# Side-chain swaps in a minibinder against YdaF

A phenylalanine, the first of two in a row, stands out between an isoleucine and its aromatic twin at this site on YdaF, a putative bacterial ribosomal N-acetyltransferase. The binder is a helical minibinder of 94 residues. All structures and outcomes here are computed predictions, untested by experiment.

Target sequence: MRPPTLKTDRFVIRAFEREDLLSFAKYRAHEDIARYQSWVDFSLQDAIDFFNSMDYSNFGAEGNWYQLAIASAIDGELLGDIAVHFIDKDQIEIGFTISPLHQGQDIATDAISIFLGYAFSDLKKHRTIAITDTRNQASVRLLEKLGFRREGHFIENIFFKGEWGDEYLYALLRNENKLRTQKCA

Starting binder: SRTERFYREVKEALRAHLDRATDPDVRELLQELQAMADGYEAAGSSMSEAMNGLLQHVKDRKPGFEPHQLQEVEDIQRNLEKYAKKYGVAIHLN

Folding the sequences together gives this model.
Amino acid sequence: MRPPTLKTDRFVIRAFEREDLLSFAKYRAHEDIARYQSWVDFSLQDAIDFFNSMDYSNFGAEGNWYQLAIASAIDGELLGDIAVHFIDKDQIEIGFTISPLHQGQDIATDAISIFLGYAFSDLKKHRTIAITDTRNQASVRLLEKLGFRREGHFIENIFFKGEWGDEYLYALLRNENKLRTQKCA
Amino acid sequence: SRTERFYREVKEALRAHLDRATDPDVRELLQELQAMADGYEAAGSSMSEAMNGLLQHVKDRKPGFEPHQLQEVEDIQRNLEKYAKKYGVAIHLN
Repeated sequence: MRPPTLKTDRFVIRAFEREDLLSFAKYRAHEDIARYQSWVDFSLQDAIDFFNSMDYSNFGAEGNWYQLAIASAIDGELLGDIAVHFIDKDQIEIGFTISPLHQGQDIATDAISIFLGYAFSDLKKHRTIAITDTRNQASVRLLEKLGFRREGHFIENIFFKGEWGDEYLYALLRNENKLRTQKCA
Repeated sequence: SRTERFYREVKEALRAHLDRATDPDVRELLQELQAMADGYEAAGSSMSEAMNGLLQHVKDRKPGFEPHQLQEVEDIQRNLEKYAKKYGVAIHLN
């Protein structure tokens, strides 16, 4: 299938375009600097290579990850991205990043909420999961605000930057999302 | 270089998983992945070729594991995917 175009008054969720890549490289490098100040840069060439390797023609293929842009509806500026993993016919996993320049505007919450509506209604998914480092409090708060339930705590399951770390598993069912959006309406 | 760091970190993670794995089938998978990572590095393979090759191998082997082994196999897969994300490698598997 084709990736979606999900429009609101403030942002659009869509496939990456070549014009996004400079901004993508900039906020990936900014995040790296904030976390790993002494070493890895994400270059424009890295963003180009990433874009050229992504095959949207198979969007929705089970087992694959895809990445979608969150762009300003006003000026087209890249605000962040959503990663989606098609686990099976009924389930997806999501990840997300919002550019540090735009984090104070509830854009992450609203964009993920719109994407969840698409995943449950249009893709007919039953269940969405998200897995996050237990120390990533921003992601934890966002997932819980969107009504995700913590279903697991994986103790020392990931070796990263020279140490074992923990992850949380969050899940949201289609019916749970429907109740959340009805309450907010 | 960035590619040298990628190989070092991926091999460290594979070693860390192997050092604590006790299941013979999981250990065999990890040893296969270590050998593949060494081979990709020696061949001068890109981060994209190496990561997609490693993840494809995990995907191909996964059906041969029993349910009680799957959590550990999935932890290995997620650890590799975390490094793909860190280094901006797009993942495309068959």

Each trial alters the baseline, the best binder so far.

## Trial 1: K to Y at position 86

Binder K86, in helix 4, rests on target F160, near the like charge of target K161. The variant shows improved predicted binding and becomes the baseline. Y86 contacts target V40, F160 and K161 and hydrogen-bonds to K161, which also gains a salt bridge with binder E9. Replacing a repelling charge with an aromatic ring probably explains the gain.

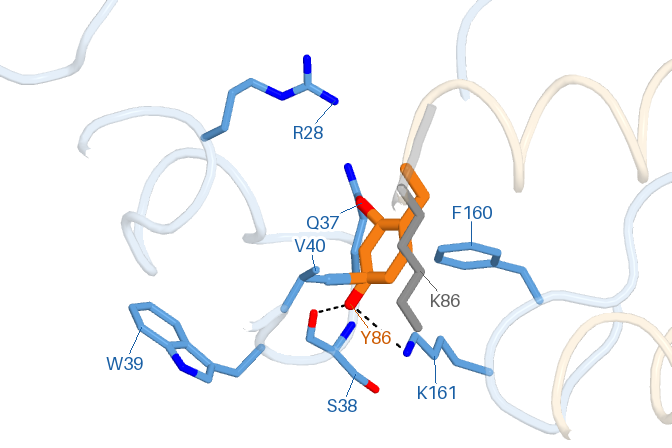
K to Y at position 86, with the old side chain gray, the new one orange and target residues, including V40, F160 and K161, blue. Dashes in these pictures mark polar contacts in a single prediction; the description keeps to bonds found in a majority of the models.

## Trial 2: E to L at position 12, R to W at position 20

In helix 1, binder E12 grazes target F159, while R20 lies against target W164 and hydrogen-bonds to the E156 backbone. The modelled hold is looser, and the baseline stays. L12 remains peripheral; W20 keeps W164 but loses the hydrogen bond. That loss may contribute, as may the broken bridge between binder E9 and target K161.

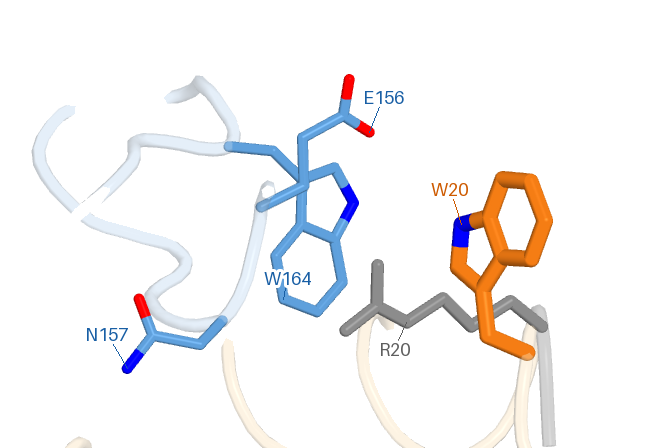
R to W at position 20, with target E156, N157 and W164.

## Trial 3: Q to D at position 71

Binder Q71, in helix 4, only brushes target F154. The swap is predicted to preserve affinity and is not kept. D71 makes no lasting target contact, suggesting that the original touch contributes little.

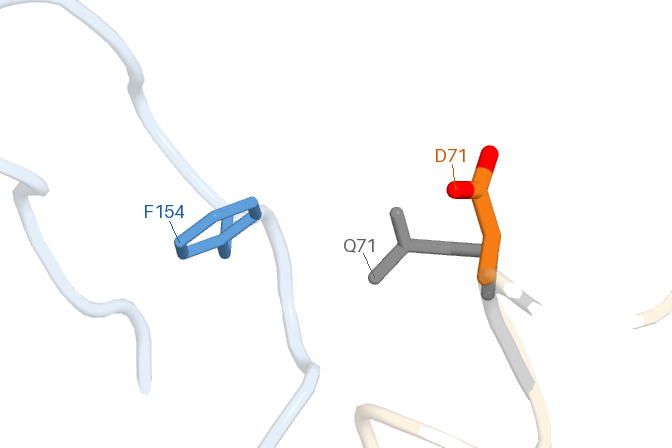
Q to D at position 71, with target F154.

## Trial 4: A to V at position 13, A to W at position 16, Y to L at position 83

Binder A13 and A16 sit against target F159, with A16 also meeting W164. Binder Y83 touches target F160 and hydrogen-bonds to the K161 backbone. The variant shows greatly reduced predicted binding and is dropped. The binder cannot be placed reliably, so contacts offer no explanation. Crowding where the alanines sat is plausible, but no swap is isolated.

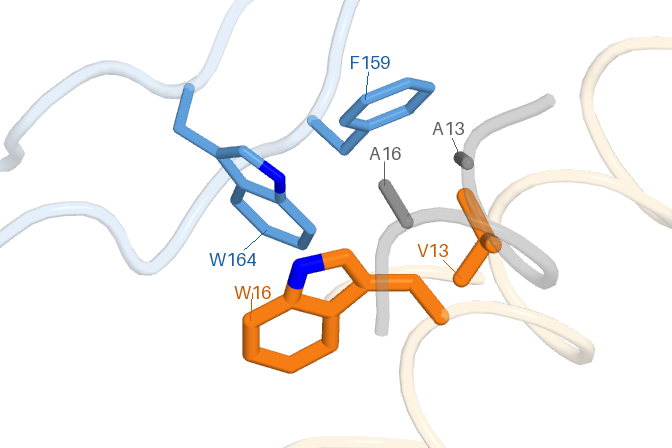
A to W at position 16 and A to V at position 13, with target F159 and W164.

## Trial 5: R to E at position 5

Binder R5, in helix 1, lies near the positive target K161. The computed hold is neither tighter nor looser, so R5 stays. E5 touches target V40 and bridges to K161, while binder E9 loses its own bridge there. One ion pair apparently just replaces another.

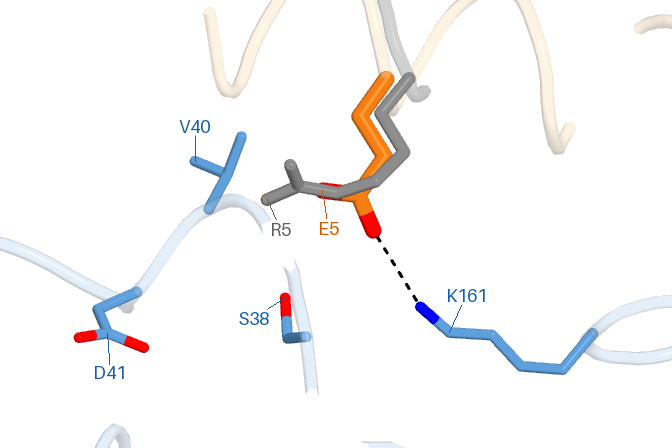
R to E at position 5, with target V40, D41 and K161.

## Trial 6: R to M at position 78, I to S at position 91

Binder R78, in helix 4, pairs with target E93 and touches I131; binder loop residue I91 leans on target W65. The variant is predicted to preserve affinity and is set aside. M78 contacts target I131 and F154, while S91 merely skims target G63, N64 and W65. New nonpolar contact may offset the losses, though the swaps cannot be separated here.

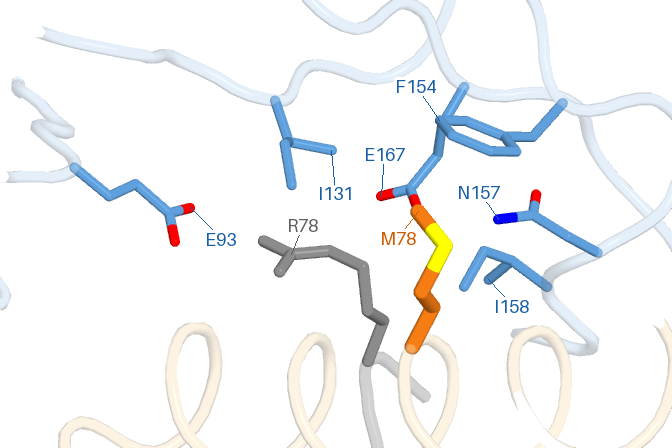
R to M at position 78, with target E93, I131 and F154.

## Trial 7: N to V at position 79, E to L at position 81

Binder N79 touches target I158 and F159 and hydrogen-bonds to the F159 backbone; binder E81 sits near the like-charged target E93. Predicted binding is unchanged, and the baseline stands. V79 retains only I158, L81 meets target W65, and binder H17 takes up a bond to the F159 backbone. This replacement bond and the relieved repulsion may balance what is lost.

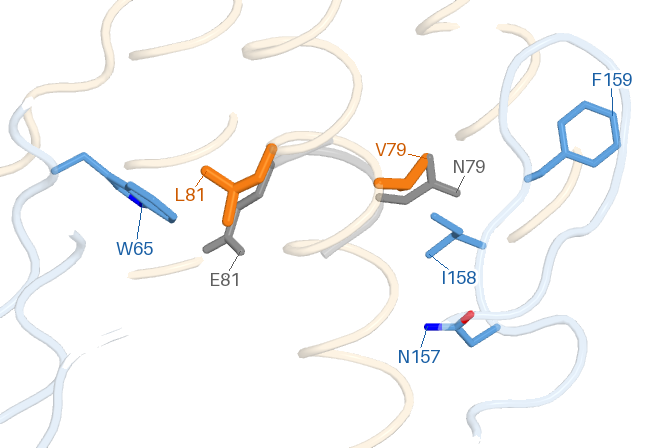
N to V at position 79 and E to L at position 81, with target W65, I158 and F159.

## Trial 8: H to L at position 17, H to N at position 92

Binder H17 rests on target W164, and binder H92, in the closing loop, grazes target S53 and N64. The modelled hold stays about the same, and neither swap is kept. L17 still meets W164, and N92 hydrogen-bonds to the S53 backbone. Binder A13 and N79 lose their packing against target F159, perhaps cancelling any gain.

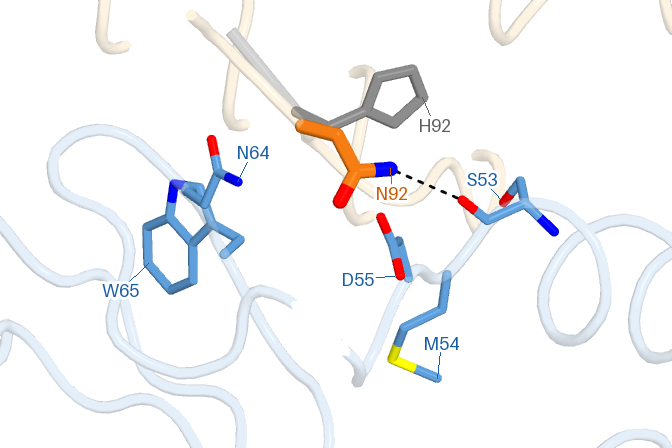
H to N at position 92, with target S53 and N64.

## Trial 9: K to F at position 85, H to N at position 92

Binder K85 touches target W65 and bonds through its backbone to target R28; binder H92 skims target S53 and N64. The pair is predicted to enhance affinity and enters the baseline. F85 keeps both contacts and adds target A83, N92 bonds to the S53 backbone, and binder Y86 gains a hydrogen bond to target S38. A phenyl ring plausibly suits this nonpolar patch better than lysine, although neither swap is tested alone.

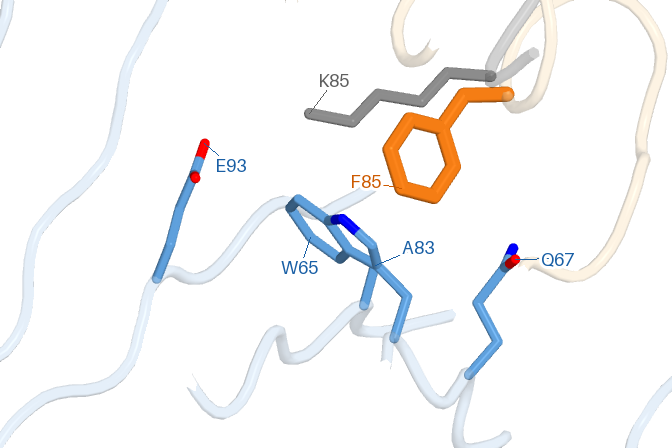
K to F at position 85, with target W65 and A83.

## Trial 10: F to Q at position 85, L to V at position 93

Binder F85 lies against target W65 and A83, and binder L93 bonds through its backbone to target N64. The variant shows reduced predicted binding and is discarded. Both positions keep their backbone bonds, but Q85 gives up the ring's packing, the likelier cause of the decline.

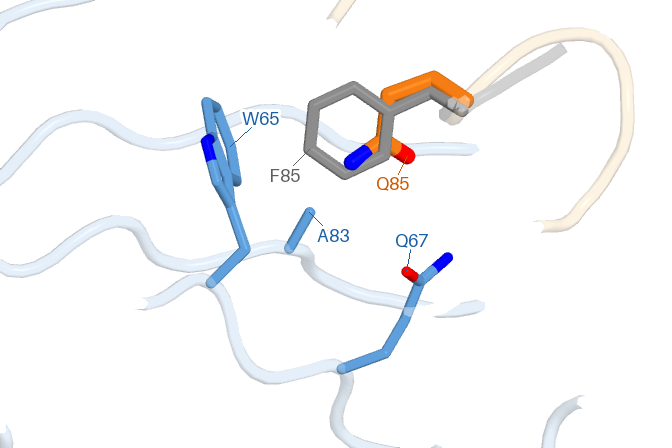
F to Q at position 85, with target W65, Q67 and A83.

## Trial 11: R to M at position 78

Binder R78 now bridges to both target E93 and E167 and touches I131. The computed hold is looser, so arginine stays. M78 meets target I131 and F154 but cannot pair with either glutamate. In trial 6, the same swap had a companion and only one bridge to lose, which may explain the different result.

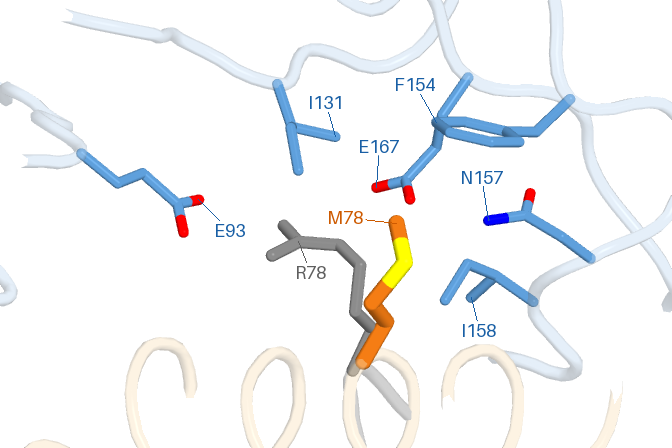
R to M at position 78, with target E93, I131, F154 and E167.

## Trial 12: S to Y at position 48, G to H at position 64, D to N at position 75

In helix 3, binder S48 brushes target S53 and binder G64 has no stable target contact. In helix 4, D75 touches target N157. The trio is predicted to enhance affinity and is carried forward. Y48 settles against S53, H64 still lacks a steady partner, and N75 keeps N157, while binder Y86 loses target S38 and V40. Added packing or the removed negative charge could help, but the contacts do not settle the cause.

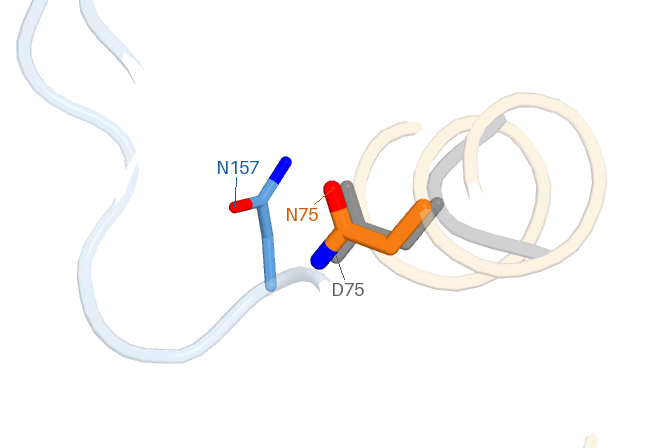
D to N at position 75, with target N157.

## Trial 13: E to K at position 9, N to S at position 79, Y to F at position 83

Binder E9 pairs with target K161, binder N79 engages target I158 and F159, and binder Y83 touches target F160 and bonds to the K161 backbone. The variant shows sharply reduced predicted binding and is dropped. K9 shifts to target W39, S79 keeps only its bond to the F159 backbone, and F83 keeps only F160. Losing two polar links to K161 along with some packing probably adds up.

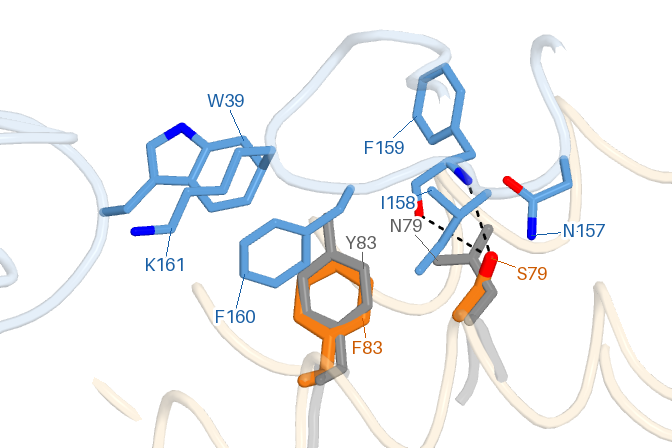
N to S at position 79 and Y to F at position 83, with target I158, F159, F160 and K161.

## Trial 14: A to L at position 13

Binder A13 sits against target F159. The modelled hold is looser, and alanine stays. L13 still meets F159, but binder R2 loses packing against target D41 and F42, as does binder E9 against target K161. The bulkier side chain may nudge helix 1 away, outweighing new polar contacts from helix 4.

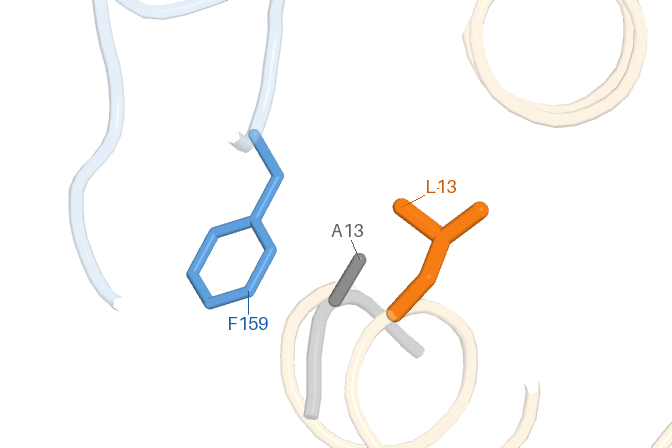
A to L at position 13, with target F159.

## Trial 15: I to E at position 91, N to K at position 92

Binder I91 leans on target W65, and binder N92 bonds to the target S53 backbone. The pair is predicted to lower affinity greatly and is not kept. E91 leaves W65 for target S53 and M54, K92 touches S53 without the bond, and binder Y48 loses S53. Since serine at 91 was tolerated in trial 6, rearrangement around the new charges seems likelier than lost W65 packing alone.

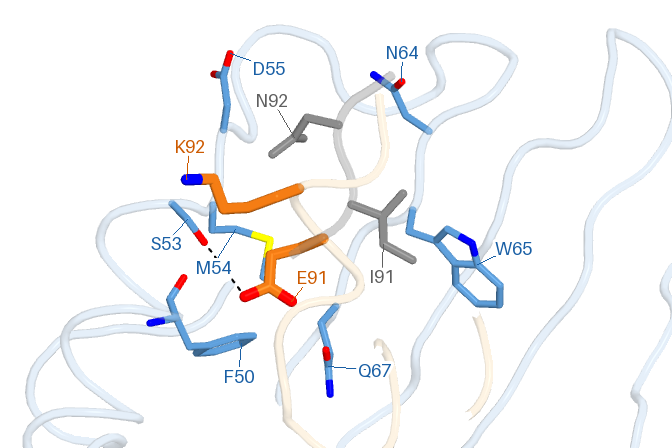
I to E at position 91 and N to K at position 92, with target S53, M54 and W65.

## The final design and what YdaF wants

The best design comes from trial 12, with far better predicted binding than the start. It carries Y48, H64, N75, F85, Y86 and N92.

Final binder: SRTERFYREVKEALRAHLDRATDPDVRELLQELQAMADGYEAAGSSMYEAMNGLLQHVKDRKPHFEPHQLQEVENIQRNLEKYAFYYGVAINLN

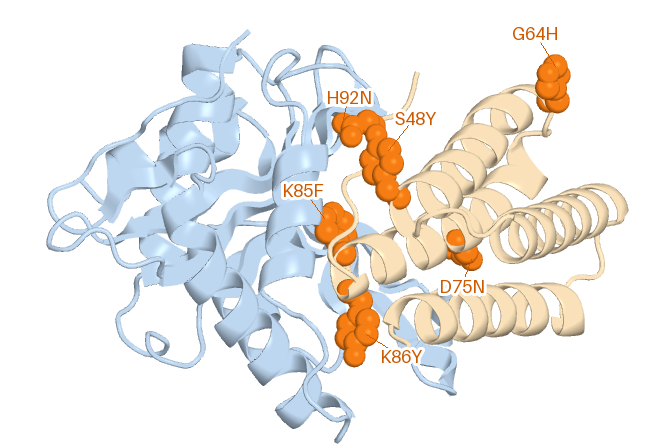
The final complex, with the target pale blue, the binder pale orange and side chains that differ from the start as orange spheres.

The predictions favor an interface carried by binder helices 1 and 4. On helix 4, they prefer tyrosine at 86 against target F160 and K161, and arginine at 78 between target E93 and E167. On helix 1, they prefer a small residue at 13 against target F159. Single swaps support all three.

Combined swaps suggest, less firmly, an aromatic at 85 against target W65, tyrosine at 83 and an acid at 9 for target K161, and alanine at 16 and arginine at 20 beside target W164. Uncharged residues appear to suit binder loop positions 91 and 92.

The predictions argue against positive charge near target K161, extra bulk facing target F159, and exchanging paired salt bridges for nonpolar contact.